# Mutating a minibinder against a Pseudomonas DUF3077 protein

The starting design is a helical minibinder of 88 residues, resting against a largely helical surface of its target, a DUF3077 domain-containing protein from Pseudomonas.

Target sequence: MSKIVPDPPYPVFVAHEDLSFEDAIASISSLLRCAATTATETAEGLEGSQRDMACSTAHLIDMARTLADRALDCLQPKPTNTP

Starting binder sequence: GLKEIVKDFFEDIIEYFEEESPDFAEELKEFYEAVSELSSGGQILGAVEIIIAILEAYGKRGSEKFKKLLKKLKKYEKEILEEIEKAQ

Predicted complex (target, then binder):
Amino acid sequence: MSKIVPDPPYPVFVAHEDLSFEDAIASISSLLRCAATTATETAEGLEGSQRDMACSTAHLIDMARTLADRALDCLQPKPTNTP
Amino acid sequence: GLKEIVKDFFEDIIEYFEEESPDFAEELKEFYEAVSELSSGGQILGAVEIIIAILEAYGKRGSEKFKKLLKKLKKYEKEILEEIEKAQ
């Protein structure tokens, strides 16, 4: 009654327990930048309604990047002490 | 319908942030205006998922009240997906 137990991988999940708000937003913003670039390049090869959809997607993603950056500026994790 | 659920989603978030961070609430209102003009279910769902990802990043340090809001937002996401599925 024994099983071969492989060494556990050192899980990235444990490291991610310390992921800061800044690091998480930076990751989101980086992914969105790549997605916006992809949508824009896709639009360059399209015409008509397909081009409109790709441009609309790129625009939406750019607005989301702005929102993510504003979250960093506006949402400070600093507690306020009460007297 | 879909537009009503999306409206409720954004209204709950904006309402929470109007007192916590009015500047961020204003940014959310501008983003909602853009989303409200979309006709693509995929774009709408994508916008909702992006908002949830941003709030999840924030919520690791947020209050219990915020964490309850986040749970409610994920329920809205499920409802949005169901409405998009009905339209197929």
């Amino acid at each position: 009654m024994s099983k071969i137990v492989p060494d556990p991988p050192y899980p990235v999940f444990v490291a991610h327990e310390d992921l800061s708000f800044e690091d998480a937003i930076a990751s989101i913003s980086s992914l969105l930048r790549c997605a916006a670039t992809t949508a824009t390049e896709t639009a360059e090869g399209l015409e008509g309604s397909q081009r409109d959809m790709a441009c609309s997607t790129a625009h939406l993603i750019d607005m989301a990047r702005t929102l993510a950056d504003r979250a960093l500026d506006c949402l400070q994790p600093k507690p306020t002490n009460t007297p | 319908g879909l537009k009503e659920i999306v409206k409720d989603f954004f209204e709950d978030i904006i309402e929470y942030f109007e007192e916590e961070s009015p500047d961020f609430a204003e940014e959310l209102k501008e983003f909602y205006e853009a989303v409200s003009e979309l006709s693509s279910g995929g774009q709408i769902l994508g916008a909702v998922e992006i908002i949830i990802a941003i709030l999840e990043a924030y919520g690791k340090r947020g209050s219990e009240k915020f964490k309850k809001l986040l749970k409610k937002l994920k329920k809205y996401e499920k409802e949005i997906l169901e409405e998009i599925e009905k339209a197929q």

Every structure and every verdict on binding here is computed, not measured.

Binder helix 2 lays F24, L28, F31 and A34 along a mostly nonpolar stretch from target L60 to L75, while its E27 forms a salt bridge with target R70. Helix 3 adds A47, I50, I51, I54, A57 and Y58, extending the interface to target F21, I25, I28 and L32. At one end, binder F17 meets target L75 and binder S21 hydrogen-bonds to the backbone of target C74. At the other, binder Q43 hydrogen-bonds to target S56 and T57.

## 1. G46L + R61E

The predicted effect of G46L + R61E on binding, judged against the starting design, is an improvement. Neither original residue keeps a steady hold on the target. The new leucine sits against target L60 and I61, while the glutamate only grazes target F21 and P77. Burial of nonpolar surface by the leucine is the likelier cause, though this mutant does not isolate it. Both mutations are carried forward.

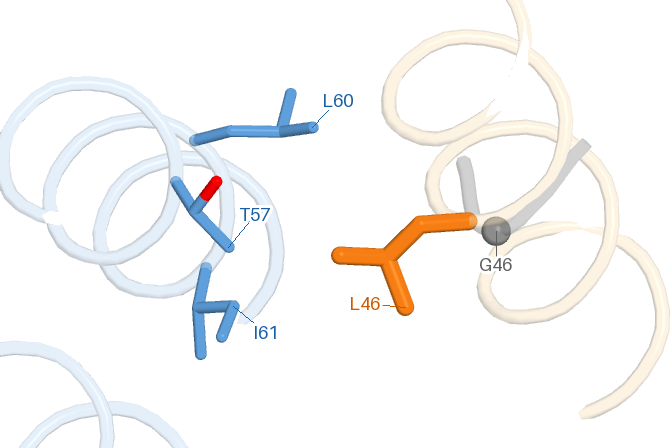
Binder G46L beside target T57, L60 and I61, with the old side chain gray, the new one orange and target residues blue. Only one of the repeated predictions is pictured each time, with dashes for its possible hydrogen bonds; only those that persist from model to model count as bonds in the text.

## 2. S21R + D23M + L46Y

S21R + D23M + L46Y, compared with the best design so far, is predicted to reduce affinity. The arginine retains the hydrogen bond to target C74 and adds contact with L75, and the methionine stays peripheral. The tyrosine keeps target I61 but loses L60, and binder F24 loses target R70. Poorer packing at these places may explain the drop.

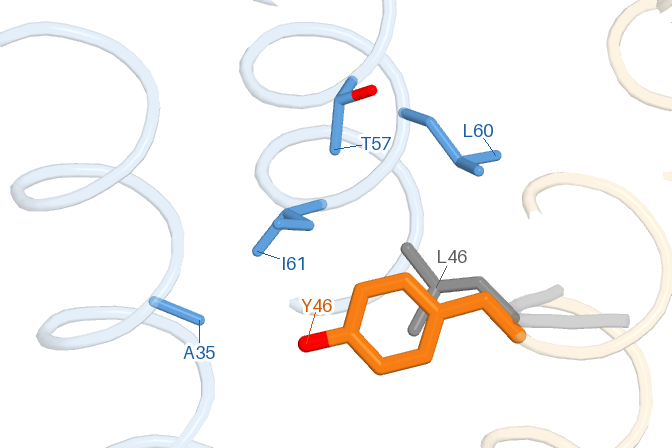
Binder L46Y near target A35, T57, L60 and I61.

## 3. A53K + E61A

If A53K + E61A is made, the binder is expected to bind about equally well. Lysine, like the alanine before it, only brushes target I28. E61A removes the faint contacts with target F21 and P77, which suggests that the glutamate contributes little. The best design so far is unchanged.

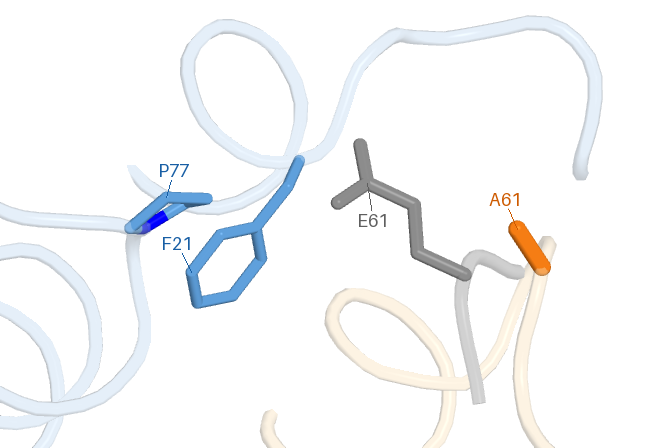
Binder E61A with target F21 and P77.

## 4. S21D + E27F

The computed effect of S21D + E27F on binding, against the best design so far, is a large reduction. Aspartate touches target C74 and L75 but lacks the serine's hydrogen bond. Phenylalanine lies against target R70 and C74 but cannot form the salt bridge. Either polar loss could contribute, as could an unpartnered charge beside nonpolar side chains.

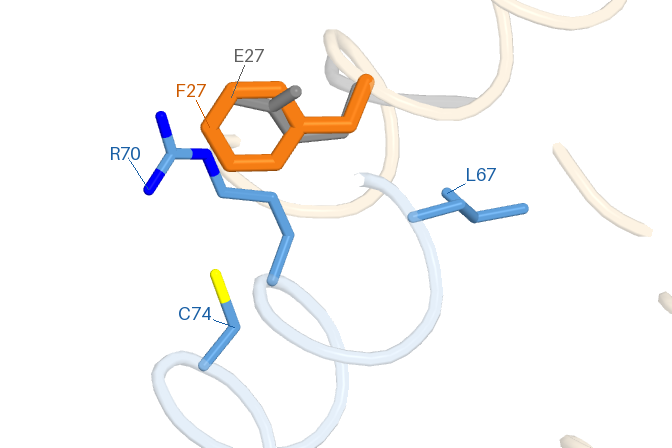
Binder E27F beside target L67, R70 and C74.

## 5. F17L + I50L + K60F

F17L + I50L + K60F is predicted to lower affinity sharply relative to the best design so far. The smaller residue at binder position 17 hardly reaches target L75. Binder L50 keeps target L32 and A64, but its neighbour I51 slips from target L67. Binder F60 trades a faint contact with target L19 for packing against A15. Looser packing around target L75 and L67 is a plausible cause.

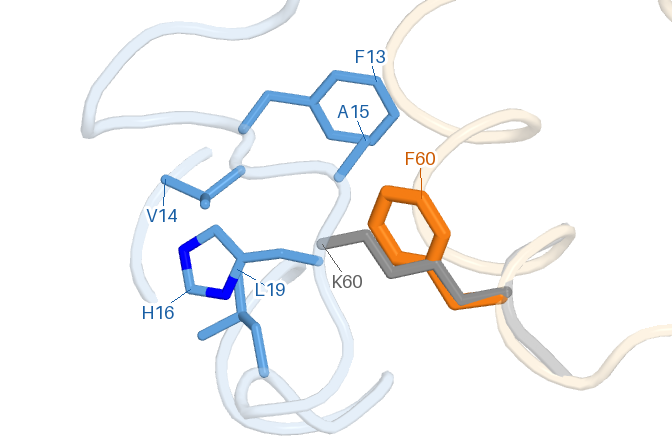
Binder K60F near target F13, V14, A15, H16 and L19, with the old binder laid onto the new pose.

## 6. D23E + E61R

With D23E + E61R, the binder is modelled to bind about as well as the best design so far. Binder E23 gains a salt bridge to target R70, while the restored R61 makes no lasting contact. The extra ion pair brings no evident benefit, and the tolerated reversal points again to G46L as the useful part of mutant 1. Neither mutation is kept.

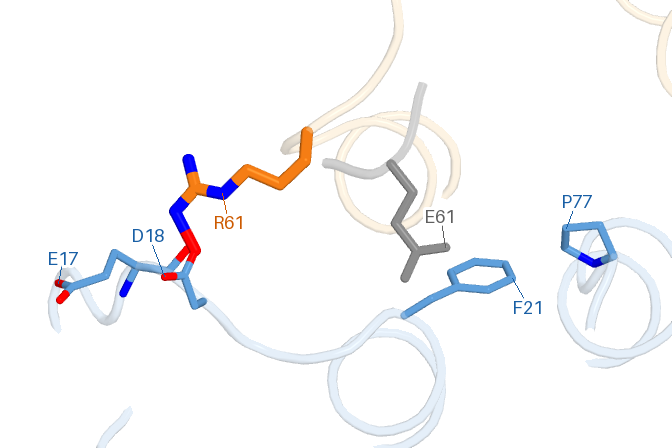
Binder E61R with target E17, D18, F21 and P77.

## 7. F24Q + E27M

The predicted effect of F24Q + E27M, judged against the best design so far, is a severe loss of binding. Binder F24 normally nestles among target L67, R70, A71, C74 and L75, with binder E27 paired to R70. The mutant cannot be placed reliably on the target, so its contacts are unknown. Replacing such a well-surrounded ring with a polar amide is the main suspect.

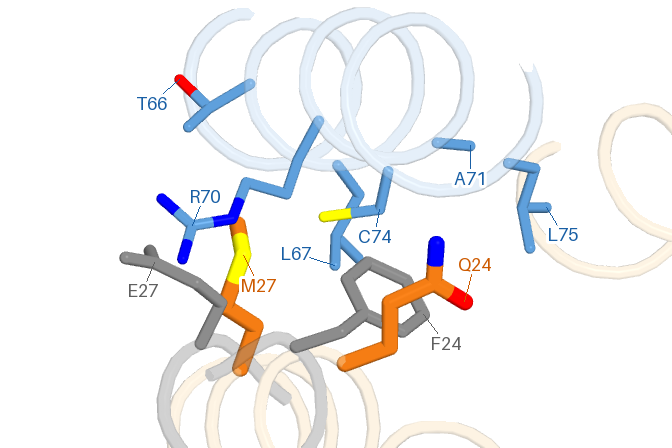
Binder F24Q + E27M with target T66, L67, R70, A71, C74 and L75.

## 8. S21D + L38F

S21D + L38F, compared with the best design so far, is predicted to weaken affinity. Binder F38 keeps the leucine's contact with target L60 and also reaches S56 and M63, but aspartate again loses the hydrogen bond to target C74. Both mutants carrying S21D fall behind, which casts suspicion on it without isolating it.

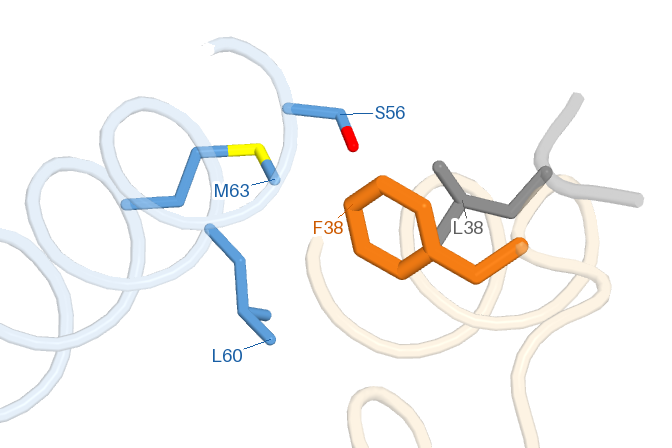
Binder L38F beside target S56, L60 and M63.

## 9. L28R + F31W + S40P

If L28R + F31W + S40P is made, the binder is expected to bind far worse than the best design so far. Beforehand, binder L28 meets target L67, binder F31 covers target L60, M63, A64 and L67, and binder S40 touches target M53. No trustworthy arrangement emerges afterwards. A buried charge, an oversized ring and a constrained loop are all possible causes.

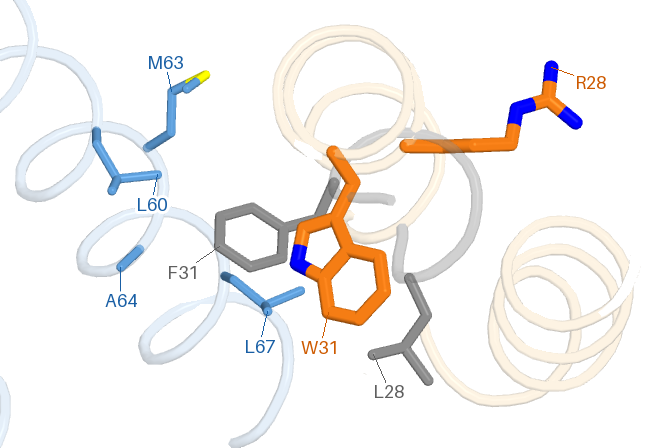
Binder F31W and L28R near target L60, M63, A64 and L67, with the mutant laid onto the earlier design's pose.

## 10. L38I + L46Y + A57M

The modelled effect of L38I + L46Y + A57M on binding is a large drop from the best design so far. Isoleucine nearly loses target L60, and methionine meets target A24 instead of F21. Tyrosine this time keeps target L60 and loses I61, again covering only part of the leucine's patch. New contacts from binder E27 to target L67 and binder Q43 to target L60 apparently do not compensate.

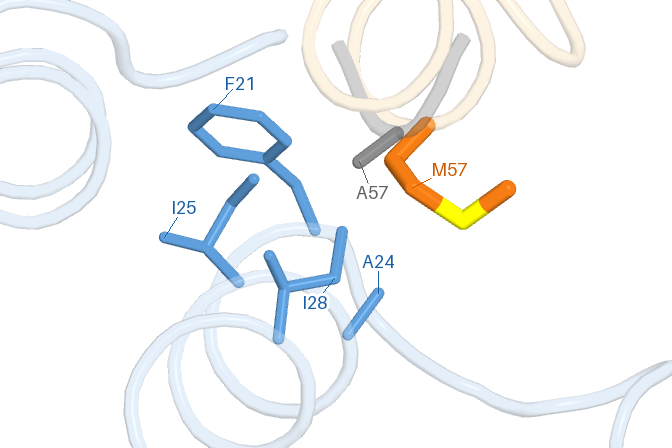
Binder A57M with target F21, A24, I25 and I28.

## 11. F31H + A57S

F31H + A57S, set against the best design so far, is predicted to reduce affinity greatly. Both mutations put more polar side chains at nonpolar sites: binder F31 faces target L60, M63, A64 and L67, and binder A57 faces target F21. The mutant's placement is too uncertain to read contacts from, but lost hydrophobic burial is a reasonable inference.

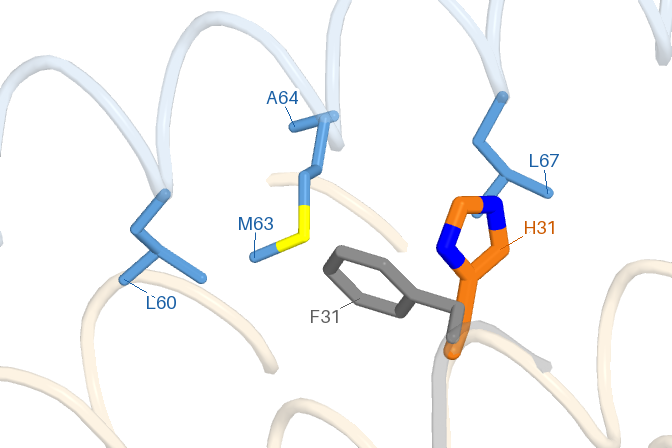
Binder F31H near target L60, M63, A64 and L67, with the mutant overlaid on the earlier design's pose.

## 12. A34M + I50W

With A34M + I50W, the binder is expected to bind much worse than the best design so far. Methionine keeps target M63 and adds L60. Tryptophan keeps target L32 and A64, adds I28 and A68, and hydrogen-bonds to the A64 backbone. However, binder L46 loses target I61 and binder A47 loses target L60. The added bulk may win local contacts by prying neighbouring ones apart.

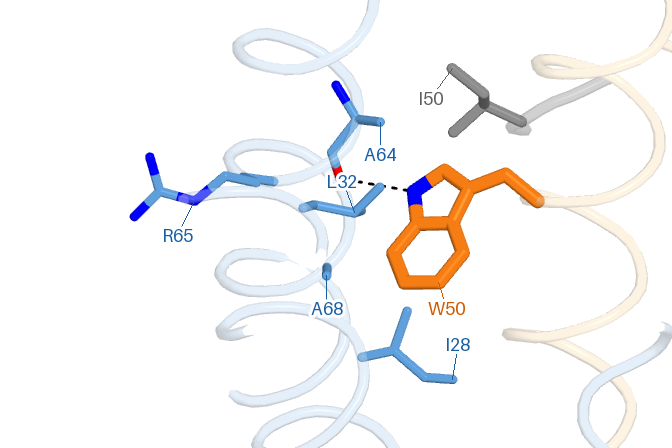
Binder I50W among target I28, L32, A64, R65 and A68.

## 13. F17M + Q43K

The predicted effect of F17M + Q43K on binding, judged against the best design so far, is a reduction. Methionine still reaches target L75. Lysine keeps the hydrogen bond to target S56 and lies along S56, T57 and L60, but gives up the T57 hydrogen bond and the M53 contact. Binder A47 also loses target L60. Glutamine's amide, which both donates and accepts hydrogen bonds, probably suits these hydroxyls better.

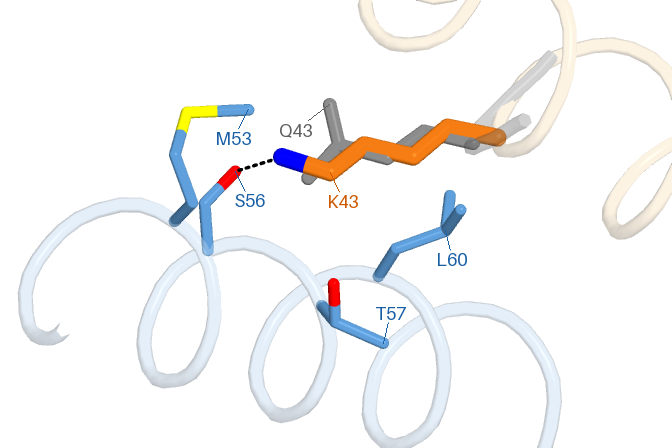
Binder Q43K beside target M53, S56, T57 and L60.

## 14. A34P + A53L + K60I

A34P + A53L + K60I, compared with the best design so far, is predicted to enhance affinity. Binder L53 now sits against target I28 and binder I60 against target L19, where their predecessors only skimmed. Proline keeps the contact with target M63, while binder I51 eases away from target L67. The wider hydrophobic patch probably explains the gain, though no single mutation can be credited. All three are carried forward.

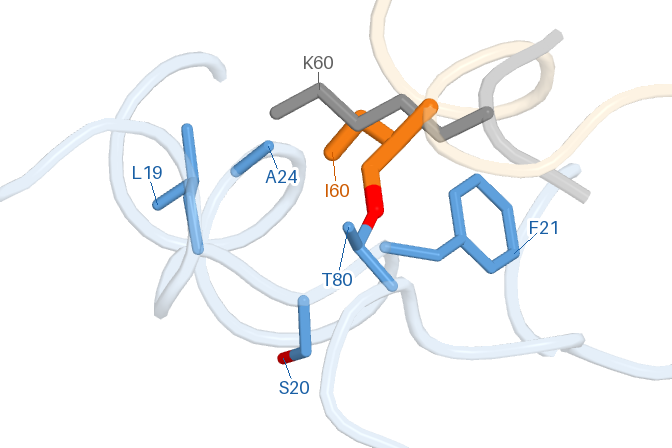
Binder K60I with target L19, S20, F21, A24 and T80.

## 15. E27A + S36A + I51V

If E27A + S36A + I51V is made, the binder is expected to bind about as well as the best design so far. Binder A27 touches target R70 without a salt bridge, and binder D23 gains a backbone hydrogen bond to that arginine. Binder position 36 stays off the interface, and position 51 still only grazes target L67. The salt bridge seems dispensable here, so its loss alone is unlikely to explain mutants 4 and 7. These mutations are not adopted.

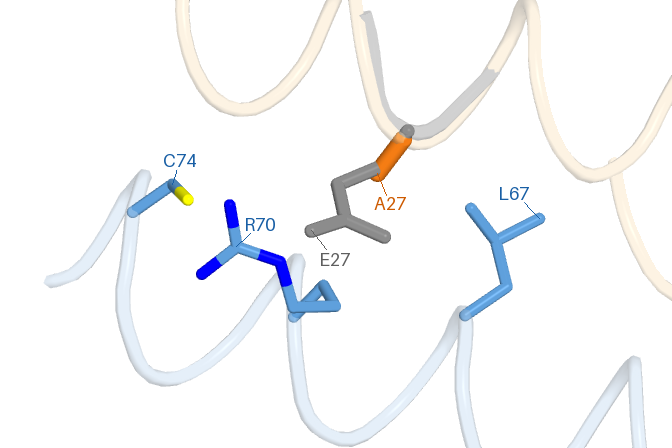
Binder E27A beside target L67, R70 and C74.

## 16. S40P + L46R

The computed effect of S40P + L46R on binding, against the best design so far, is a steep reduction. Binder S40 normally touches target M53, and binder L46 spans target L60 and I61, but the mutant yields no dependable complex. A charge on that nonpolar patch is a likely problem. S40P also appears in mutant 9, so the proline may share the blame.

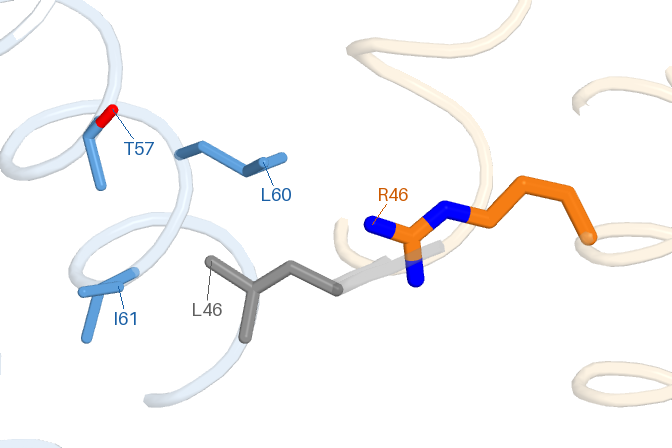
Binder L46R near target T57, L60 and I61, with the mutant laid onto the earlier design's pose.

## The best design overall

Mutant 14 is the best design, carrying A34P + G46L + A53L + K60I + R61E. It is predicted to bind far better than the start, with a confidently modelled interface.

Final binder sequence: GLKEIVKDFFEDIIEYFEEESPDFAEELKEFYEPVSELSSGGQILLAVEIIILILEAYGIEGSEKFKKLLKKLKKYEKEILEEIEKAQ

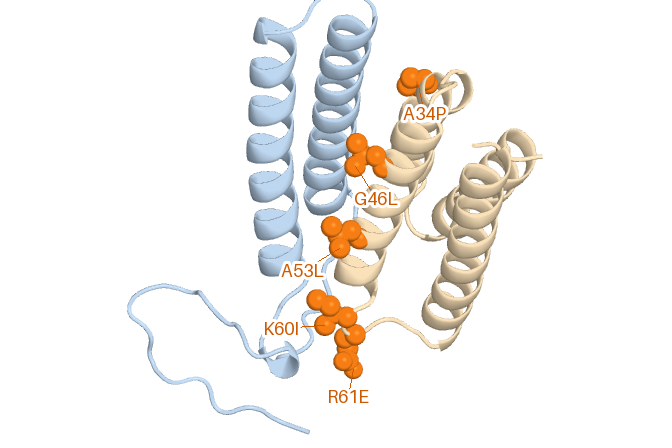
The final complex, with the target pale blue, the binder pale orange and side chains that differ from the start as orange spheres.

## What this target wants from a binder

The predictions favor a continuous, closely fitted hydrophobic face, although each position's role is inferred from mutations made in combination. Phenylalanines at binder positions 24 and 31 appear to anchor it along target L60 to L75, supported by binder F17, L28, I54 and Y58. Medium aliphatic side chains suit the adjoining surface: binder L46 on target L60 and I61, binder I50 on target L32 and A64, binder L53 on target I28, and binder I60 on target L19. A small alanine suits binder position 57, opposite target F21.

At the ends, the predictions favor neutral hydrogen-bonding residues, with binder S21 at the backbone of target C74 and binder Q43 at target S56 and T57. Salt bridges to target R70 and the side chain at binder position 61 seem to matter less.

They disfavor designs with polar or charged residues at binder positions 24, 28, 31 or 46, charges at 21 or 43, or proline at 40. Extra bulk at 46, 50 or 57 also accompanies weaker predicted binding, so a larger side chain is most promising where it reaches uncovered nonpolar surface and leaves the main contacts in place.